The starting design is a helical minibinder of 65 residues, modelled against a GP-PDE domain-containing protein. Its third helix lies along a target helix and the neighboring loops, with support from the binder's next loop and fourth helix.

Target sequence: MEIIKHRTNTTKDIDPNLGIEIDIRDYDNELVLSHDHPNKHCEKLENFIQNISKDQLLAINIKSTEIESELKLILNNSKIYNYFTFDWAIPSLAKALTQDIICAFRLSEYEKEIIPNCQWVWVDFFKDIWYDSDFLNSLKKTGLKVALVSPELHNKKSEINKVKDIISSVKIDAICTDHPDLW

Starting binder: SSEAVRRFLAAGFTEDDVQRIRDYIAQGQSDDLVVVRLYLKHLGASKEQVKALREAVAALQRAMQ

This is the structural model for those sequences.
């Protein structure tokens, strides 16, 4: 199971022993890293990507539309292939899939649809943990790679042990967390 | 196969659920994908319900070949 460090949006925050989660936005015709509204001080994706190992798993949160072709170009030019993209608006996801971008769709209490041709699934929750070991095993058997959201990302740090118990019998591919030391 | 479907209905699923399974199979979806789709419609299904679901999908897949 890969442990992904949530919100690693600057080069100084990179831990070479962890997977990396970044937030992509467009700013001034460039791709930059920012969870919030971007500005001129945000790190450029093209520069950031030079500072990660090609073997580090890169989880790419999509915050903007109309960025598919530029994203694919940057990844290809840097020879980064160990990644997935997620949080797409559906029209943008459809475009990304036509460009052979490695995509995830989301499942949650609100999003219960399987989207074909995605390689990953991002399994989230917003109220309560709704999945169990049997569901996650079934999901893995479909051939999807599975990434989970650690409960503290939703202010439910007390639920981490529950998720650990659920996944103890399942080969989950990744967990995204603010607390890698707890996984 | 009709026994697996009877257990599926007895586990609390509906005839509409049986028809959904048939439709997904007719679309060429794998057993595992059909199970995941039905599970998503019935969040909180027990281990016994999931077992009955898997058996019903397998039986209907064989019957429709």
């Amino acid at each position: 199971m890969e442990i992904i460090k949530h919100r690693t949006n600057t080069t100084k925050d990179i831990d070479p022993n962890l997977g990396i989660e970044i937030d992509i936005r467009d700013y001034d015709n460039e791709l930059v890293l920012s969870h919030d509204h971007p500005n001129k001080h945000c790190e450029k994706l093209e520069n950031f990507i030079q500072n990660i190992s090609k073997d580090q798993l890169l989880a790419i949160n999509i915050k903007s539309t109309e960025i598919e072709s530029e994203l694919k170009l940057i990844l290809n030019n840097s020879k980064i292939y160990n990644y997935f993209t997620f949080d797409w608006a559906i029209p943008s996801l459809a475009k990304a899939l036509t460009q052979d971008i490695i995509c995830a769709f989301r499942l949650s209490e609100y999003e219960k649809e399987i989207i074909p041709n995605c390689q990953w699934v991002w399994v989230d929750f917003f109220k309560d943990i709704w999945y169990d070991s049997d569901f996650l095993n079934s999901l893995k058997k479909t051939g999807l790679k599975v990434a989970l959201v650690s409960p503290e990302l939703h202010n439910k740090k007390s639920e981490i042990n529950k998720v650990k118990d659920i996944i103890s019998s399942v080969k989950i591919d990744a967990i995204c967390t603010d607390h890698p030391d707890l996984w | 196969s009709s026994e697996a479907v009877r257990r599926f209905l007895a586990a609390g699923f509906t005839e509409d659920d049986v028809q959904r399974i048939r439709d997904y199979i007719a679309q060429g979806q794998s057993d595992d994908l059909v199970v995941v789709r039905l599970y998503l419609k019935h969040l909180g299904a027990s281990k016994e319900q999931v077992k009955a679901l898997r058996e019903a999908v397998a039986a209907l897949q064989r019957a429709m070949q």

Binder residues L33, V36, L40 and L43 cover a largely hydrophobic patch that includes target residues I114, W130 and F135. Around them sit the binder's D32, R37, Y39 and R54. Throughout, residues numbered above 100 belong to the target and the rest to the binder.

All structures and outcomes here come from computational prediction, not from experiment. Each mutant is built on, and compared with, the best design so far, called the working design.

## Mutant 1: L43M/Q61R

Problem: L43, in the loop after helix 3, rests against target K112 and W130, while Q61 in helix 4 has no consistent partner. What does L43M/Q61R do?

Solution: The pair is predicted to be beneficial and enters the working design. M43 keeps both contacts and also reaches E109, whereas R61 stays off the interface. The longer, flexible methionine may fit this edge better, though neither change is tested alone.

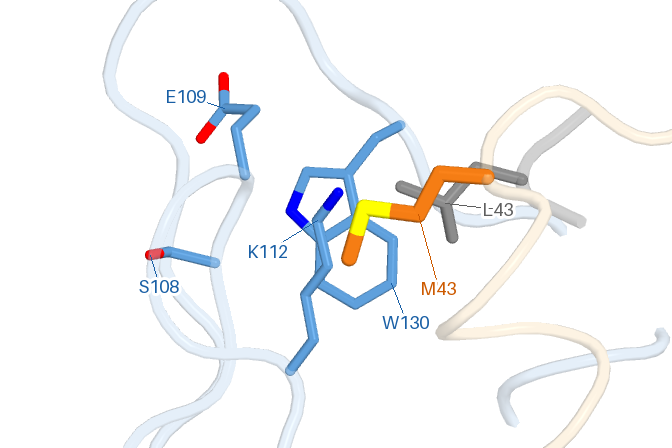
L43M beside target S108, E109, K112 and W130, with the old side chain gray, the new one orange and target residues blue. Each close-up shows one of several predicted models, with close polar atoms joined by dashes; some don't hold up in repeat predictions, and the text doesn't count them.

## Mutant 2: D32S/V36G/L40Y

Problem: D32 touches target K141, V36 meets I114, F135, S138 and L139, and L40 sits among L107, K112, I114, W130 and F135. How does D32S/V36G/L40Y fare?

Solution: The calculation strongly disfavors it, and the working design stays. No reliable binding arrangement emerges. Plausibly, glycine leaves a cavity and loosens the helix, while tyrosine crowds the space leucine filled.

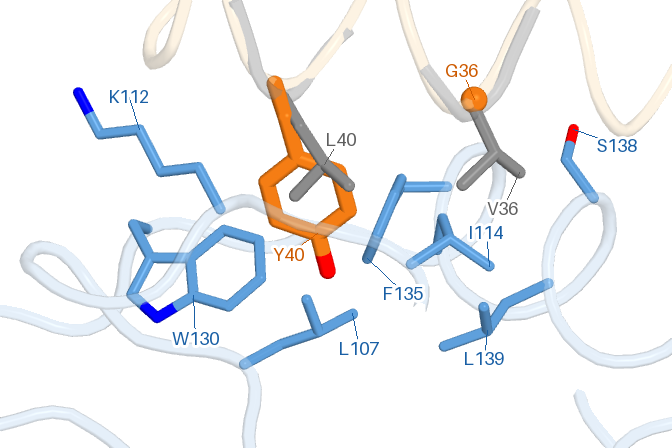
L40Y and V36G overlaid on the earlier pose, with target L107, K112, I114, W130 and F135.

## Mutant 3: D32P/M43Q/R54K

Problem: D32 lies against target K141, M43 contacts E109, K112 and W130, and R54 hydrogen-bonds to S138. What follows from D32P/M43Q/R54K?

Solution: This mutant is expected to be a weaker binder and is set aside. Its placement is uncertain, so contacts cannot identify the cause. Glutamine may be too polar beside W130, and lysine may not reproduce arginine's hydrogen bond.

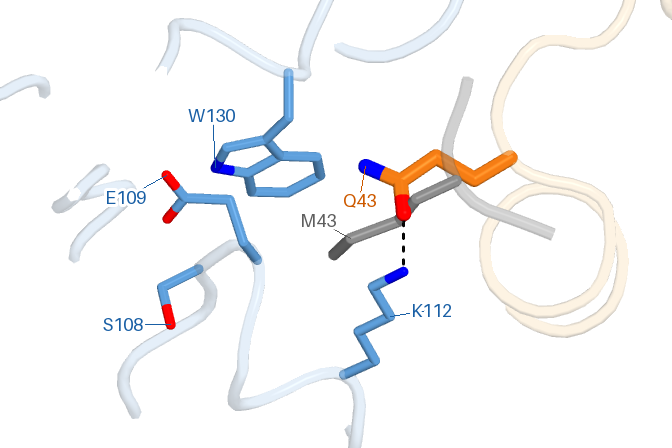
M43Q with target S108, E109, K112 and W130.

## Mutant 4: V36L/M43Q

Problem: V36 nestles among target I114, F135, S138 and L139, and M43 lies by E109, K112 and W130. What is the effect of V36L/M43Q?

Solution: It is predicted to destabilize the complex greatly and is dropped. The binder has no dependable pose. Leucine adds only one carbon, which could be too much for a snug site, but M43Q may share the blame.

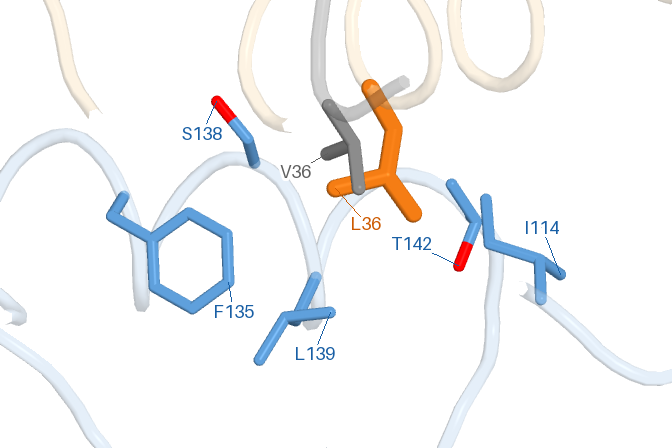
V36L among target I114, F135, S138, L139 and T142.

## Mutant 5: V36N/R37I

Problem: V36 and R37 both touch target I114, and V36 also meets F135, S138 and L139. What happens with V36N/R37I?

Solution: The combination is predicted to be highly deleterious, so neither change is kept. Where the binder sits becomes unclear. Asparagine is near valine in size, but burying its amide among hydrophobic groups probably costs hydrogen bonds to water without replacing them.

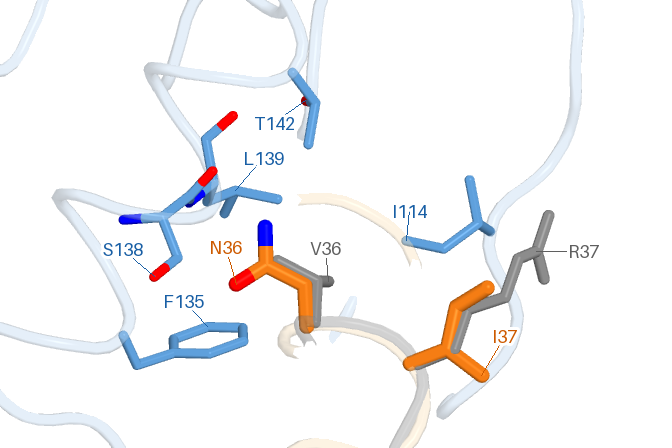
V36N and R37I superimposed on the earlier pose, near target I114, F135, S138 and L139.

## Mutant 6: R37K/A45L

Problem: R37 leans on target I114, while the loop residue A45 has no regular contact. How does R37K/A45L compare?

Solution: It is favored by the calculation, and both changes carry forward. K37 still meets I114, and L45 just grazes D132. Elsewhere, Y39 regains a hydrogen bond to D132 seen in the starting design, and R54 comes near the similarly charged K141. A subtle resettling of the interface may explain the gain, but it cannot be assigned to either change.

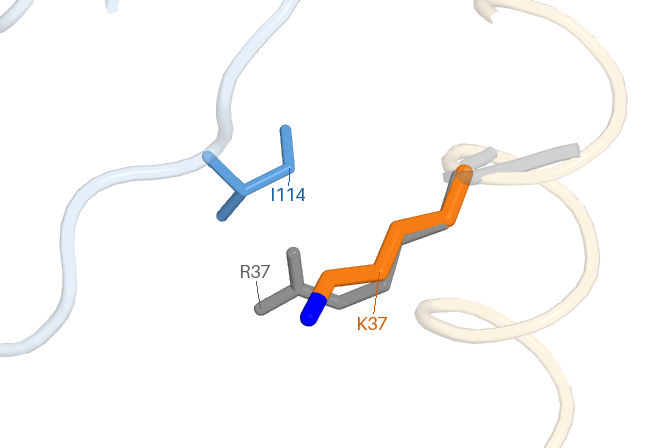
R37K next to target I114.

## Mutant 7: D32W/V36F/Y39D

Problem: D32 contacts target K141, V36 occupies the site between I114 and L139, and Y39 rests on F135 while hydrogen-bonding to D132. What does D32W/V36F/Y39D bring?

Solution: A much weaker binder is expected, and the working design stands. With no trustworthy pose, the reasons are inferred: phenylalanine probably overfills valine's site, and D39 would put negative charge beside target D132.

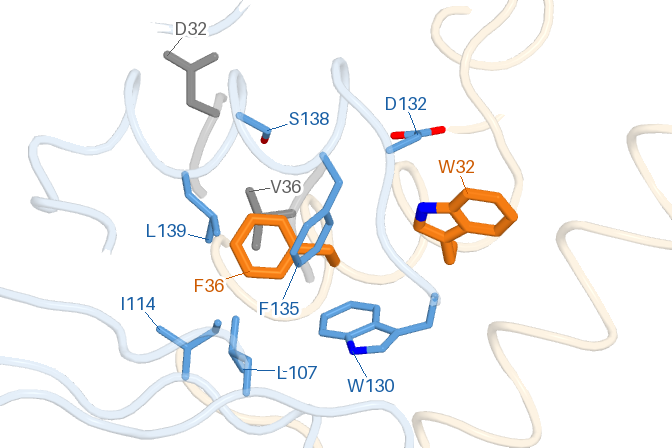
V36F and D32W with target residues including I114, W130, F135, S138 and L139.

## Mutant 8: R54A

Problem: R54 donates a hydrogen bond to target S138 and also sits near the positive K141. What does R54A do to that balance?

Solution: This single change is predicted to be strongly destabilizing and is rejected. A54 makes no lasting target contact, and V36 loses F135, although Y39 now touches D134. A side chain that reaches the target helix seems to steady the wider interface, outweighing any repulsion from K141.

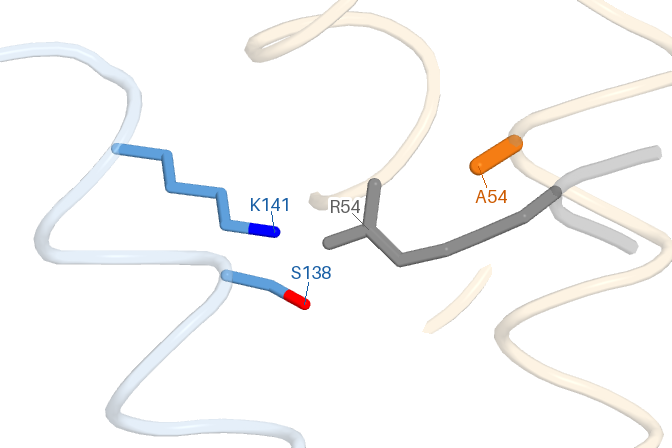
R54A with target S138 and K141.

## Mutant 9: Y39R

Problem: Y39 lies against target F135 and D132, hydrogen-bonding to the latter. How does Y39R perform?

Solution: Arginine is predicted to stabilize the complex and joins the working design. R39 keeps the F135 contact and forms salt bridges with D132 and D134. R54 also pairs with D134 and is no longer close to K141. The credit belongs to this one change, probably because arginine's hydrocarbon stem can lie on the aromatic ring while its charged tip meets the acidic rim.

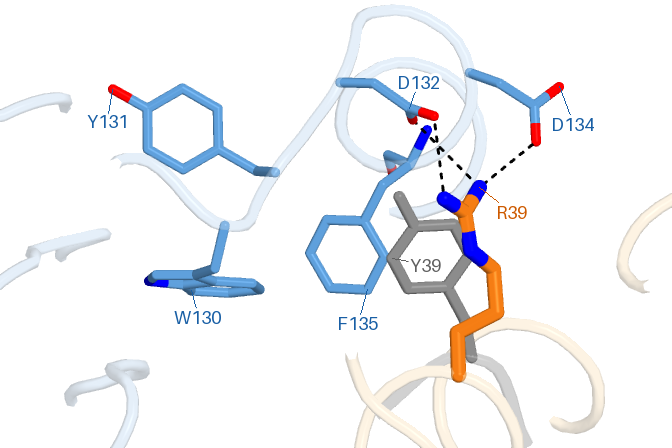
Y39R beside target W130, Y131, D132, D134 and F135.

## Mutant 10: D32N/L40G

Problem: D32 borders target K141, and L40 is surrounded by L107, K112, I114, W130 and F135. What comes of D32N/L40G?

Solution: The mutant is heavily disfavored by the calculation and is discarded. It cannot be placed with confidence. Glycine likely empties a hydrophobic pocket and weakens helix 3, while asparagine removes a charge that may complement K141.

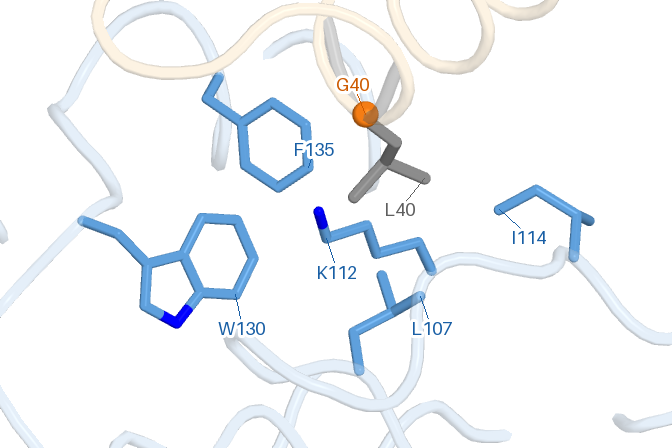
L40G mapped onto the earlier pose, among target L107, K112, I114, W130 and F135.

## Mutant 11: D32A/L40P

Problem: D32 again starts beside target K141, and L40 in the pocket lined by L107, W130 and F135. What about D32A/L40P?

Solution: These changes are predicted to be severely deleterious and are not retained. The binding geometry is unresolved. Proline lacks a backbone amide hydrogen and probably distorts helix 3 where it meets the target, though D32A may contribute.

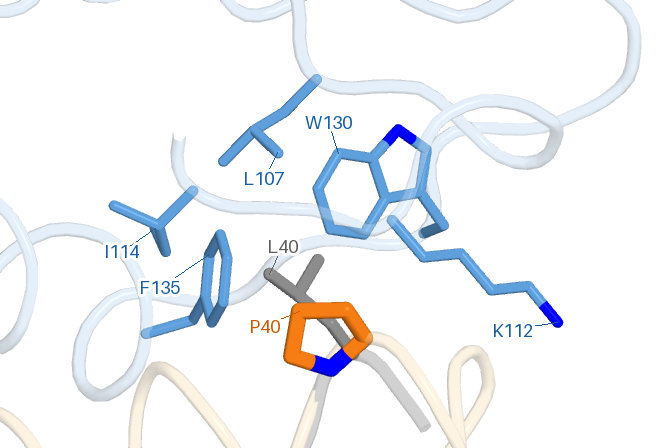
L40P with target L107, K112, I114, W130 and F135.

## Mutant 12: D32Y/K37I

Problem: The charged residues D32 and K37 touch target K141 and I114, respectively. How does the interface respond to D32Y/K37I?

Solution: Binding is expected to be far weaker, leaving the working design as it is. Y32 still contacts K141, but I37 only brushes I114. V36 also loses I114, and M43 loses E109. Branched isoleucine may lack the reach of lysine or arginine, and tyrosine gives up a possible charge attraction.

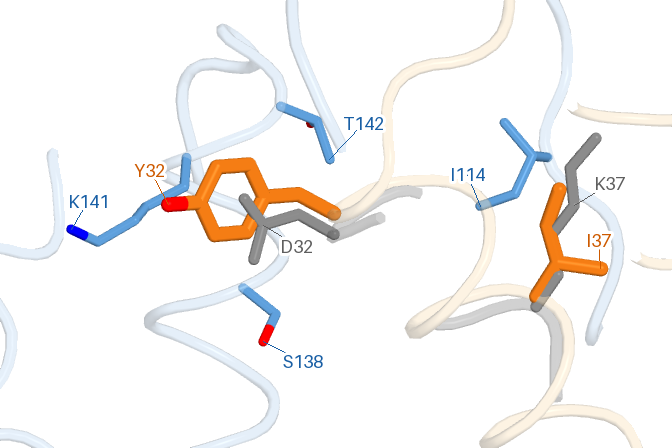
D32Y and K37I near target I114, S138, K141 and T142.

## Mutant 13: D32S/L33N/K37I

Problem: L33 spans target I114 and T142, with D32 on K141 and K37 on I114. Where does D32S/L33N/K37I lead?

Solution: A large destabilization is predicted, and the mutant is left behind. No clear docking position is found. Asparagine may cover I114 poorly, but both accompanying changes also appear in other disfavored mutants, so its share is unknown.

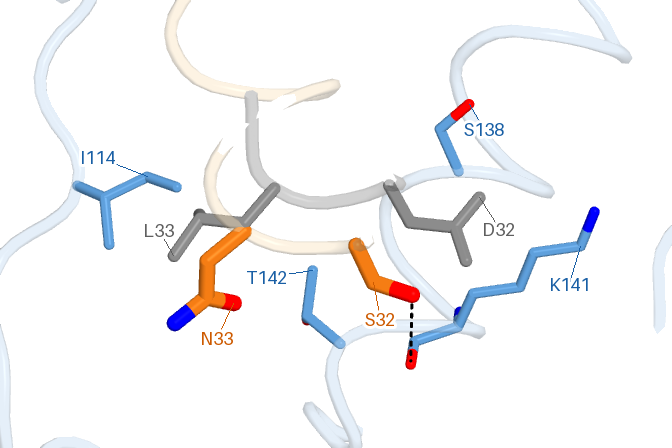
D32S and L33N with target I114, S138, K141 and T142.

## Mutant 14: D32R/L33F

Problem: D32 neighbors target K141, and L33 rests on I114 and T142. What results from D32R/L33F?

Solution: The calculation disfavors it by a wide margin, so it is not adopted. The pose is too uncertain to read contacts from. Arginine could repel K141, and a rigid phenyl ring may fit less well than leucine.

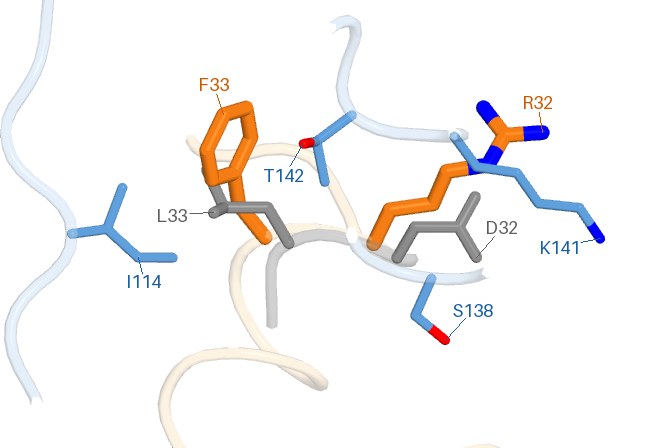
D32R and L33F beside target I114, S138, K141 and T142.

## Mutant 15: R20E/A26S/R54H

Problem: R20 and A26 in helix 2 have no persistent target contacts, while R54 forms a salt bridge with D134 and a hydrogen bond with S138. What does R20E/A26S/R54H do?

Solution: This mutant is expected to be a stronger binder and becomes the working design. H54 sits against D134 and hydrogen-bonds to it, while E20 and S26 remain off the interface. Unlike alanine, histidine preserves a polar link to the target helix. The contacts do not explain why giving up a salt bridge comes out ahead, and the helix 2 changes may matter.

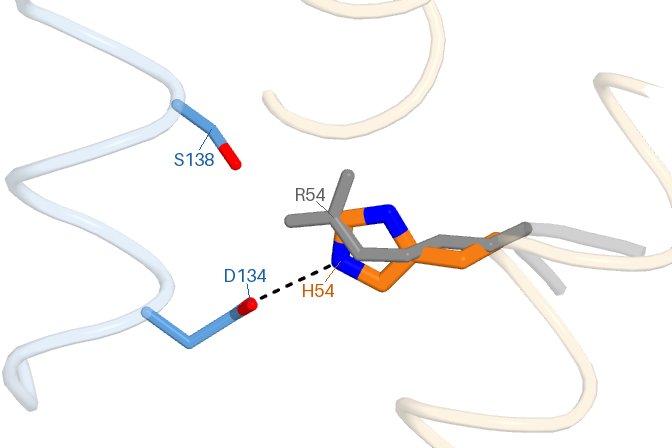
R54H with target D134 and S138.

## Mutant 16: V36Q/M43L/H54N

Problem: V36 meets target I114, F135, S138 and L139, M43 touches E109, K112 and W130, and H54 bonds to D134. How does V36Q/M43L/H54N fare?

Solution: It is predicted to be very deleterious, and none of its changes is kept. The binder lacks a well-defined placement. Glutamine is probably too long and polar for valine's site, while leucine may lose E109 and asparagine may fall short of D134.

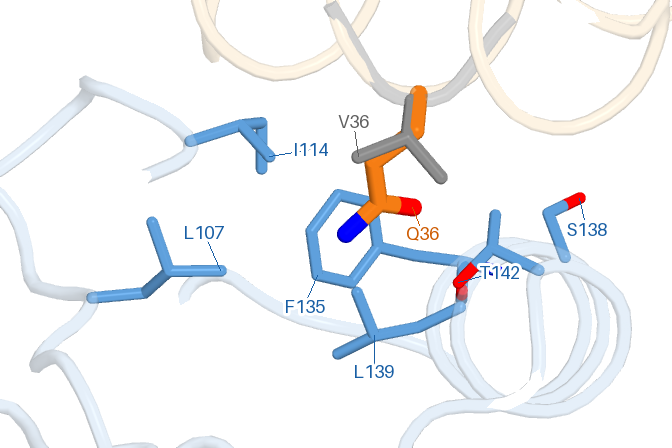
V36Q overlaid on the earlier pose, with target L107, I114, F135, S138, L139 and T142.

## The resulting design

The best design overall is mutant 15, which carries R20E/A26S/R37K/Y39R/L43M/A45L/R54H/Q61R relative to the start. The calculation favors it far above the starting design and models its interface with confidence.

Final binder: SSEAVRRFLAAGFTEDDVQEIRDYISQGQSDDLVVVKLRLKHMGLSKEQVKALHEAVAALRRAMQ

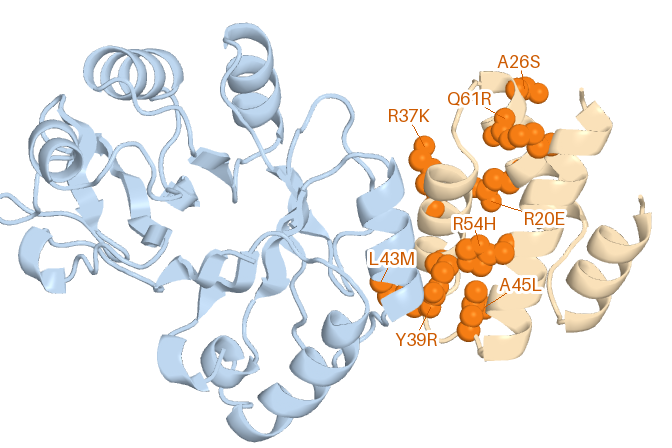
The whole final complex, with the target pale blue, the binder pale orange and side chains that differ from the start as orange spheres.

## What this target wants

The predictions favor an intact helix presenting modestly sized aliphatic side chains to the patch around target I114, W130 and F135. Binder V36 and L40 form the center, flanked by L33 and a flexible M43. Every mutant that alters position 33, 36 or 40 is strongly disfavored, although always with other changes present. Glycine, proline, polar amides and extra bulk therefore look like things to avoid in this core.

At the rim, the calculation favors side chains that engage the target's acidic D132 and D134. The clearest evidence comes from single changes: arginine is preferred to tyrosine at binder position 39, and cutting position 54 back to alanine is very costly. A hydrogen-bonding residue with enough reach, histidine or arginine, suits that spot.

More tentatively, the predictions support keeping binder D32 beside target K141, and a long lysine or arginine, rather than isoleucine, at position 37 over target I114.